The target is a tautomerase from Hyphomicrobiales.

Target sequence: MPLLKIHTIEGRTSEEISTLLDVLHRAMVDSFGVPEDDRYQILSQHPADHLRALDTGLGFTRTKKFVLVEIVSRPRPRAQKELFYEKACSGLLRACGIGSTDVMFTFVTNSDEDWSFGLGQAQFLTGAL

Starting nanobody, numbered sequentially along the chain: QVQLAESGGGLVQPGGSLRLSCSASGGTSSLKAMGWYRQAPGKQRELVASILLKSSGITNYADSVKGRFTISRDNVEKRVYLEMNNLKPEDTAVYYCNADDFSIIYWGQGTQVTVSS

Co-folded model of the target and the binder:
Amino acid sequence: MPLLKIHTIEGRTSEEISTLLDVLHRAMVDSFGVPEDDRYQILSQHPADHLRALDTGLGFTRTKKFVLVEIVSRPRPRAQKELFYEKACSGLLRACGIGSTDVMFTFVTNSDEDWSFGLGQAQFLTGAL
Amino acid sequence: QVQLAESGGGLVQPGGSLRLSCSASGGTSSLKAMGWYRQAPGKQRELVASILLKSSGITNYADSVKGRFTISRDNVEKRVYLEMNNLKPEDTAVYYCNADDFSIIYWGQGTQVTVSS
């Protein structure tokens, strides 16, 4: 049940944003094997001077197409994370024209008790999920 | 299930033009995008151009071909075309058509484009 927080620089149309979000959702479902209905996405568009990203000394250049994807999730195997990076970058390139040097990922790992989907309950603890 | 058929490759002099064509058949109703990749000897396969099959037809181009190459589509026949103008020796590669439902990528067999004096 991952929550995706997606940070972009301003300038995309609604259709471009919808395509980007659809690509990321498909990559997540295929990589993690979660249900299609597990969709929680927050997209934020920032003025260019409010989102600053360098290359951590890796020798590549970021452009105004830069995308930061933060994944809030219960623990995931390394293999699923690596598959997600691969599938997401491939889809973002094909459908959105975003090169992999403009895509950054980070996971924030939490536990069953850190989720309440509604009703004031932790559904992973009640057994409803 | 999706099958791709490419045509239009060949040998051309620098500054010349070629038109590539690709048609998709089989279970094509789920396709979201089509496009072209290329692979030069000793290099990785790289995106050349893509086009969304939605009504707006959003296109994307590699920086190296922008302004010289044009991708277009025929959504009824599930075809895409790549018009390549002002060709350079650096454009020499095998060009692969692809089709994509955002989950599965289908690839053509590839067509050779050679730009040589």

All structures and binding changes here are computed predictions, not measurements.

## Candidate 1: S103T

The binder's S103, in CDR3, rests against target R26 and hydrogen-bonds to target D30. Were the binder to carry S103T, how would it fare relative to the starting design?

Likely far worse, with no reliable binding pose predicted. Threonine keeps the hydroxyl but adds a methyl branch, which suggests that this site depends on serine's exact shape as well as its hydrogen bond.

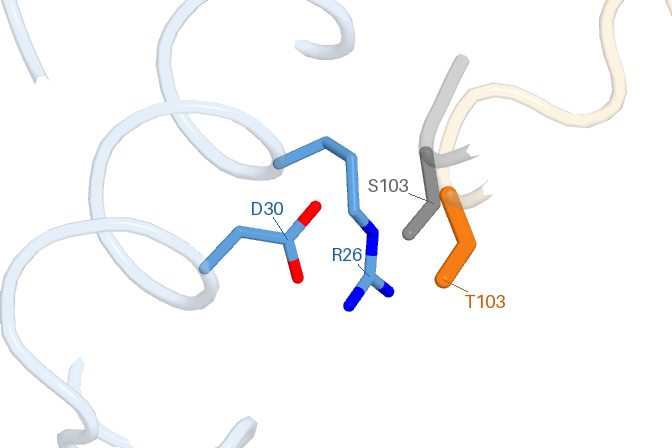
S103T, laid onto the earlier design's pose near target R26 and D30, with the old side chain gray, the new one orange and target residues blue. Dashes in these pictures mark polar contacts in a single prediction; the text goes by what most predictions agree on, which may be fewer bonds.

## Candidate 2: I58T/I105T

Binder I58, in CDR2, lies against target E15 and E16, while I105, in CDR3, leans on target R94. Does I58T/I105T weaken or strengthen association with the target?

It is predicted to weaken it greatly, leaving the binder's placement uncertain. Charged side chains have nonpolar stems, which the smaller, more polar threonines may cover poorly. Either substitution could be responsible.

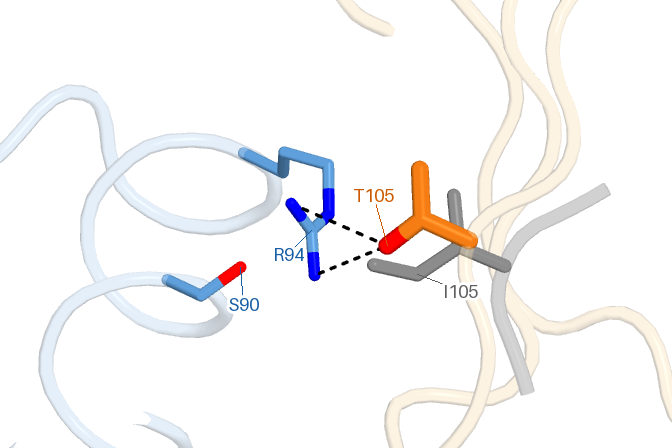
I105T beside target S90 and R94.

## Candidate 3: S55G

Binder S55, in CDR2, makes no lasting contact with the target. Should you prioritize S55G when choosing which binders to make?

Yes, predicted binding rises, and this becomes the running best. G55 only grazes target E15, but the neighboring binder S56 now hydrogen-bonds to E15 through its backbone as well as its side chain. Glycine's flexibility may let the loop settle more favorably.

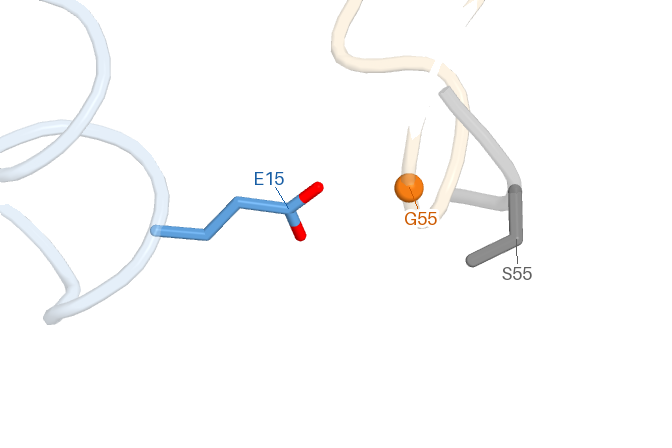
S55G near target E15.

## Candidate 4: D100E

Binder D100, in CDR3, lies against target R94 and forms a salt bridge with it. Does D100E gain or lose affinity compared with the running best?

It loses a great deal of predicted affinity, and no dependable pose emerges. Glutamate keeps the negative charge, so charge alone seems insufficient. Its extra methylene may put the carboxylate in an unsuitable place.

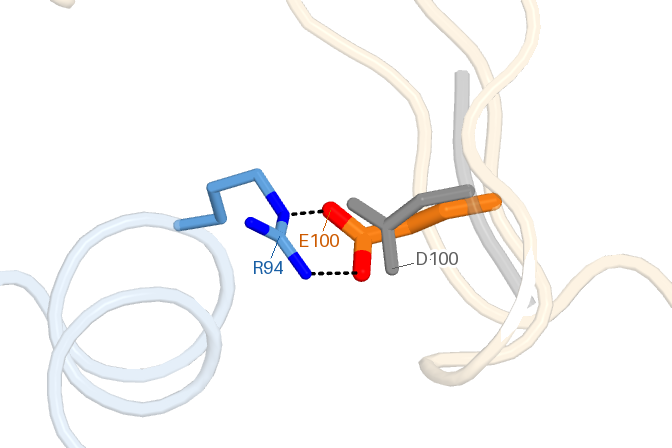
D100E beside target R94.

## Candidate 5: S56E/S103E

Binder S56 in CDR2 hydrogen-bonds to target E15, and S103 in CDR3 touches target R26 and bonds to D30. If you tried S56E/S103E, what would you anticipate?

A steep decline in modelled binding, with no settled complex. Each substitution replaces a hydrogen-bond donor with a negative charge beside an acidic target residue. Repulsion is plausible at both sites, though their effects cannot be separated.

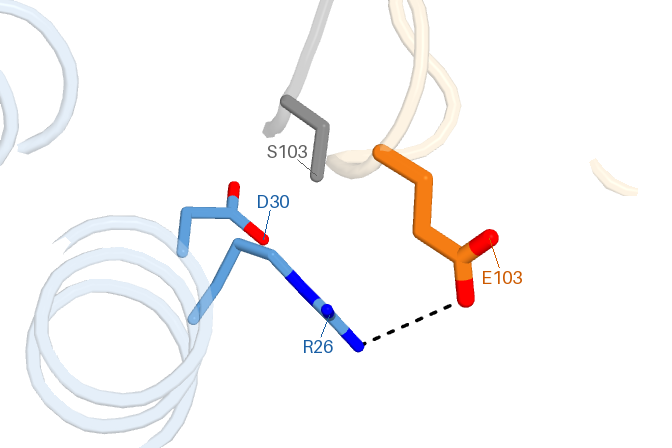
S103E near target R26 and D30.

## Candidate 6: G55P/I58K

In the binder's CDR2, G55 brushes target E15, and I58 rests on E15 and E16. How would a binder carrying G55P/I58K fare against the running best?

Likely far worse, and the prediction cannot place it with confidence. Lysine might seem a natural partner for the glutamates, but it gives up isoleucine's compact nonpolar surface, while proline restricts the loop's backbone. Either could account for the loss.

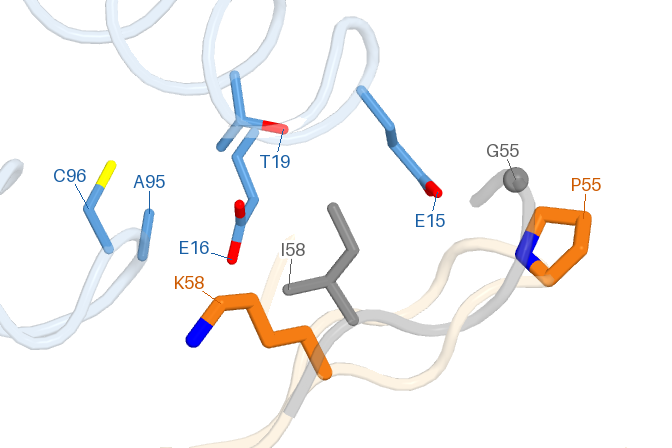
G55P/I58K with target E15, E16, T19, A95 and C96.

## Candidate 7: I58L/S103M

Binder I58 meets target E15 and E16 from CDR2, while S103 meets R26 and D30 from CDR3. Does I58L/S103M weaken or strengthen the association?

The prediction is a severe weakening, without a trustworthy pose. Methionine is bulkier than serine and cannot donate the hydrogen bond to D30. That could be enough, so the pair says little about leucine on its own.

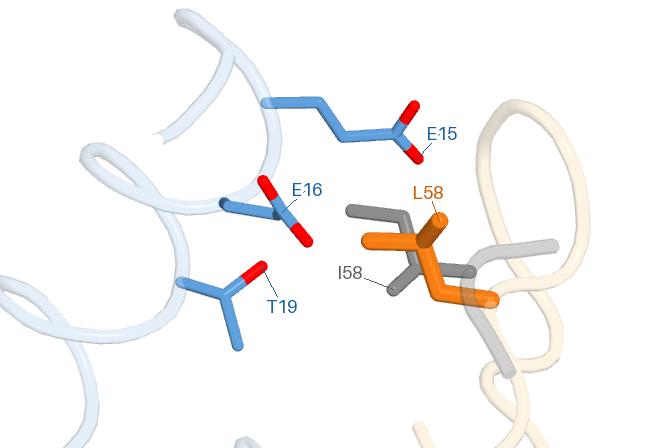
I58L beside target E15, E16 and T19.

## Candidate 8: G55K/S103N

Binder G55 in CDR2 lightly touches target E15, and S103 in CDR3 sits against target R26 while bonding to D30. Does G55K/S103N deserve priority?

No, expected binding falls sharply, and the binding arrangement becomes unclear. Asparagine can donate a hydrogen bond, but with a different reach from serine, and lysine removes glycine's backbone freedom. Neither effect is isolated here.

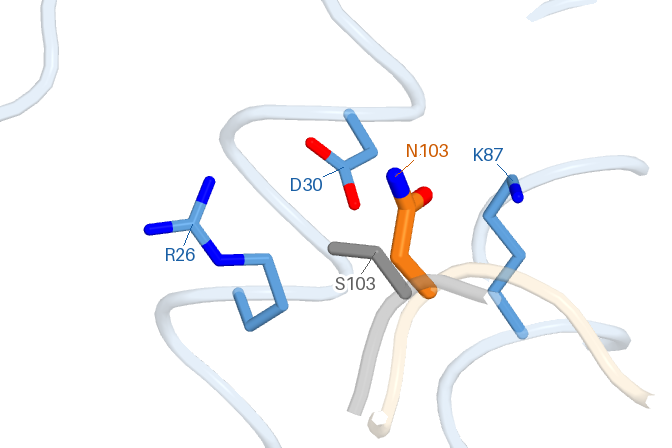
S103N with target R26, D30 and K87.

## Candidate 9: S103A

Binder S103 contacts target R26 from CDR3 and offers its hydroxyl to D30. Does S103A gain or lose affinity relative to the running best?

It suffers a large computed loss and yields no convincing pose. Alanine removes the hydroxyl without adding bulk, so crowding is an unlikely cause. The hydrogen bond to D30 probably matters in its own right.

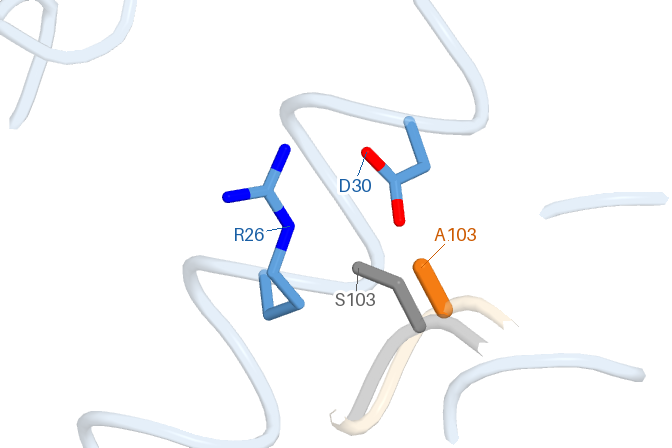
S103A near target R26 and D30.

## Candidate 10: I105M

Binder I105, in CDR3, rests against target R94. What would you expect from I105M?

A large decline in predicted binding. M105 still lies against R94, so the contacts do not explain the result. Isoleucine's stiffer, branched side chain may support this part of the binder better than flexible methionine does.

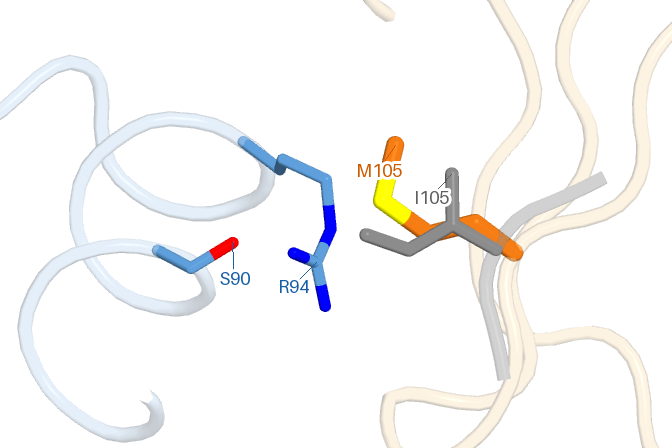
I105M beside target S90 and R94.

## Candidate 11: I58H

Binder I58, in CDR2, spans target E15 and E16. With I58H, how would the binder compare with the running best?

It would likely be worse. H58 keeps the contact with E16 but loses the one with E15. A flat, polar ring may follow the stems of these glutamates less closely than isoleucine does.

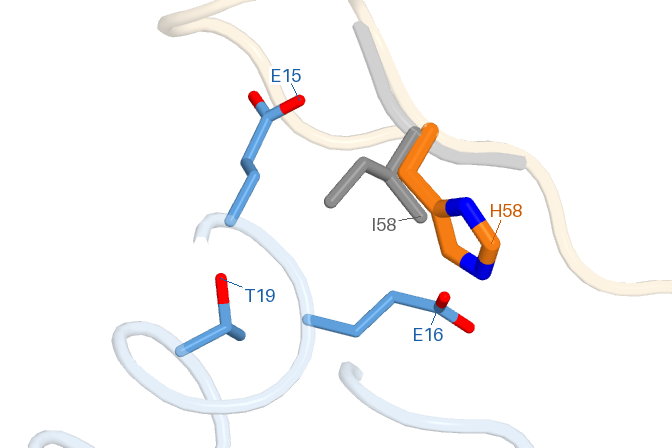
I58H with target E15, E16 and T19.

## Candidate 12: F102E

Binder F102, in CDR3, nestles against target D22, V23, R26 and A95, all in helices. Does F102E weaken or strengthen the association?

It is modelled to weaken it drastically, with no credible pose remaining. The ring probably provides nonpolar cover for V23 and A95 that a polar side chain cannot. Glutamate could pair with R26, but it also brings negative charge toward D22.

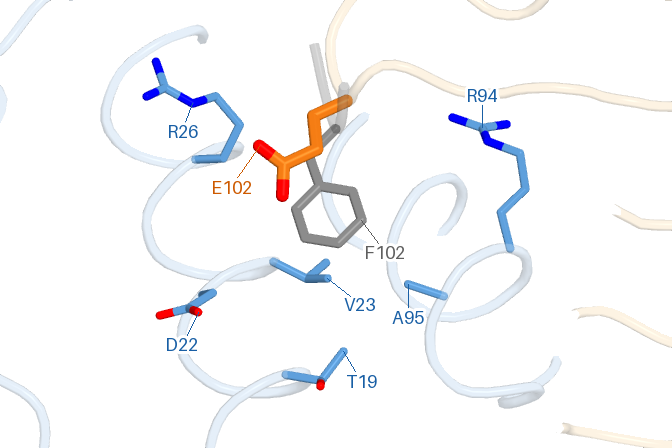
F102E among target T19, D22, V23, R26, R94 and A95.

## Candidate 13: S103V

The binder's CDR3 residue S103 lies alongside target R26 and hydrogen-bonds to D30. Should S103V be a priority to make?

No, predicted binding drops steeply, and the binder's position is left unresolved. Valine both removes the hydroxyl and adds a branch. Together with the threonine and alanine results, this suggests that the site needs a small, unbranched hydrogen-bond donor.

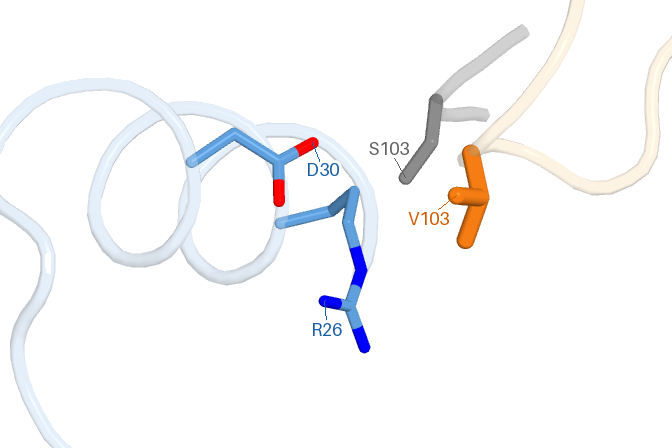
S103V beside target R26 and D30.

## Candidate 14: N98F

Binder N98, at the base of CDR3, makes only glancing contact with target R94. Does N98F gain or lose affinity compared with the running best?

It gains a great deal of predicted affinity and joins S55G in the new running best. F98 now sits firmly against R94. An aromatic face can cover arginine's stem and attract its positive charge through a cation–π interaction, which may explain the gain.

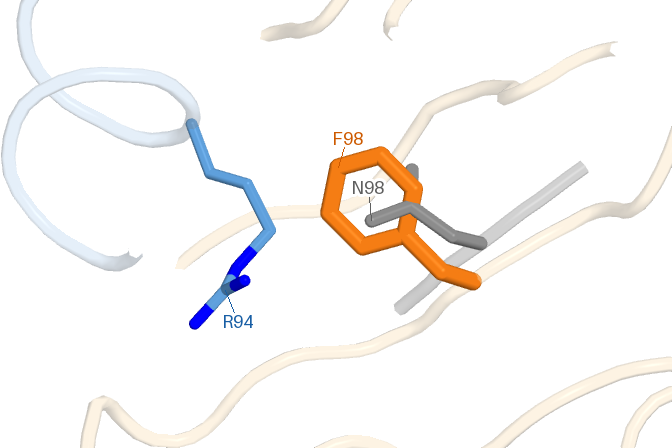
N98F beside target R94.

## Candidate 15: I58A

Binder I58 reaches from CDR2 to target E15 and E16. If you tried I58A, what outcome would you anticipate?

A decline in computed binding. A58 has no persistent target contact, and the losses spread: binder L52 leaves target T19, while binder N60 loses its hydrogen bond to the A95 backbone and its contact with C96. Isoleucine's bulk seems to help seat its neighbors.

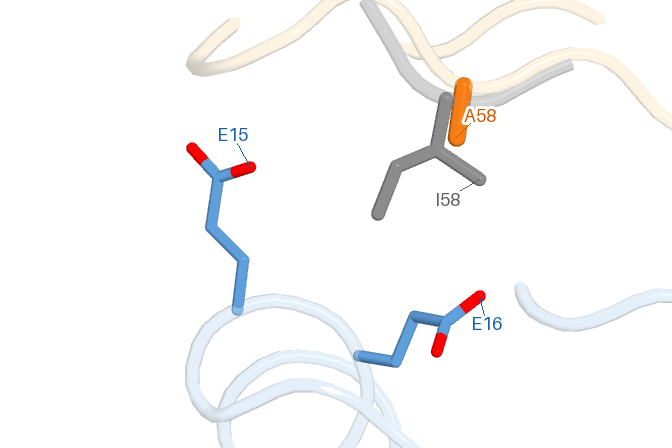
I58A near target E15 and E16.

## Candidate 16: S50G/F102Q

Binder S50, in CDR2, hydrogen-bonds to the backbone of target R94, and F102, in CDR3, covers target D22, V23, R26 and A95. How would S50G/F102Q fare against the running best?

Likely far worse, with no well-defined pose. Glycine removes the bonding hydroxyl, and glutamine replaces the nonpolar ring with an amide. The result fits a need for phenylalanine at 102, but the loss of S50 could also explain it.

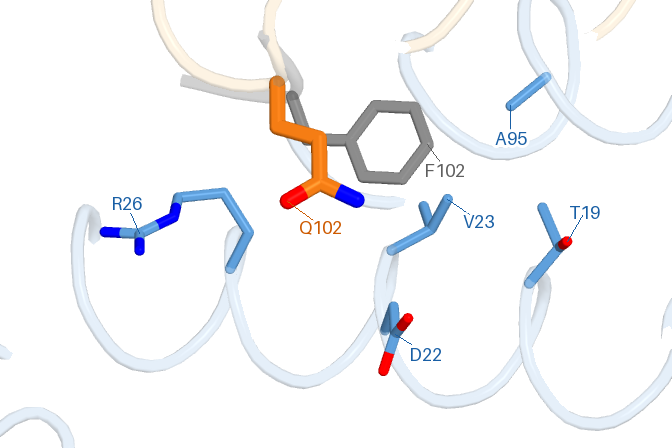
F102Q among target T19, D22, V23, R26 and A95.

## Candidate 17: F98M

Binder F98, in CDR3, presses against target R94. Does F98M weaken or strengthen the association?

It weakens it greatly in the prediction. M98 still touches R94, so contact alone does not account for the difference. Since both asparagine and methionine fare much worse than phenylalanine, the flat aromatic ring probably matters more than nonpolar character alone.

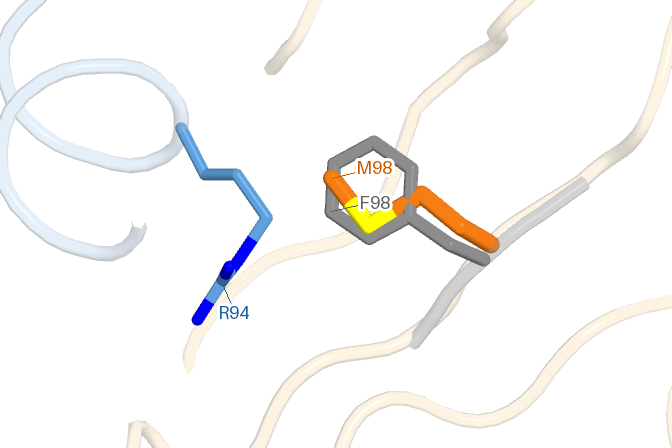
F98M beside target R94.

## Candidate 18: A33V/D100Y

Binder A33, in CDR1, has no stable target contact, while D100, in CDR3, forms a salt bridge with target R94. Should you prioritize A33V/D100Y?

Yes, predicted binding rises, and both substitutions enter the running best. V33 reaches target A95. Y100 lies against target G91 and R94 and hydrogen-bonds to the G91 backbone, while the binder's framework residue Y37 gains a hydrogen bond to R94. Together these contacts appear to outweigh the lost salt bridge, though neither substitution can be credited alone.

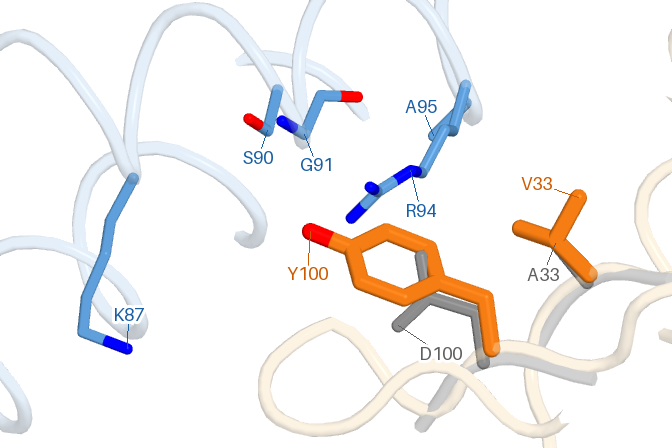
A33V/D100Y with target K87, S90, G91, R94 and A95.

## What the target wants from a binder

The best design overall carries A33V/S55G/N98F/D100Y. It is predicted to bind far better than the starting nanobody, and its modelled interface is a confident one.

Final sequence: QVQLAESGGGLVQPGGSLRLSCSASGGTSSLKVMGWYRQAPGKQRELVASILLKGSGITNYADSVKGRFTISRDNVEKRVYLEMNNLKPEDTAVYYCFAYDFSIIYWGQGTQVTVSS

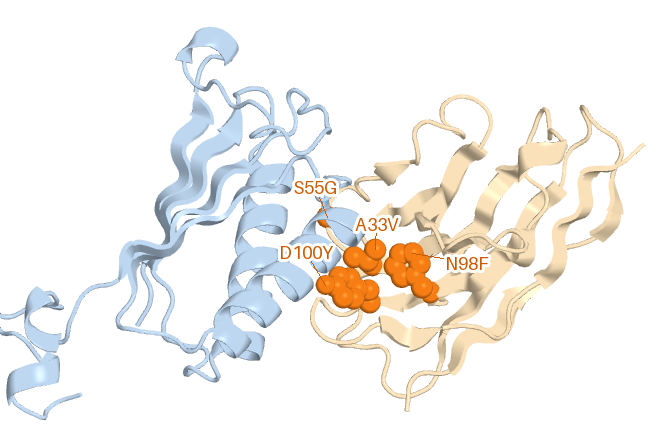
The final complex, with the target pale blue, the binder pale orange and side chains that differ from the start as orange spheres.

The predictions favor surrounding target R94 with aromatic and nonpolar side chains: binder Y37, F98, Y100 and I105, with S50 bonding to its backbone. The clearest gain comes from a ring at 98. The salt bridge from 100 appears dispensable when tyrosine arrives together with V33.

Along the target helix bearing D22, V23, R26 and D30, they favor a large nonpolar ring at binder 102 and serine at 103. Near target E15 and E16, they favor flexible glycine at 55 and branched, nonpolar isoleucine at 58, with S56 supplying hydrogen bonds. Binder L47, L52 and N60 also contact the target, and binder K66 sits near the like charge of target K65, but none of these is tested.

The predictions argue against replacing S103, putting polar side chains at 102, shrinking I58 or making it polar, and using methionine at 98 or 105. Even conservative substitutions such as S103T and D100E score poorly in predicted binding, so this largely helical surface appears to reward precise shape more than matching charge.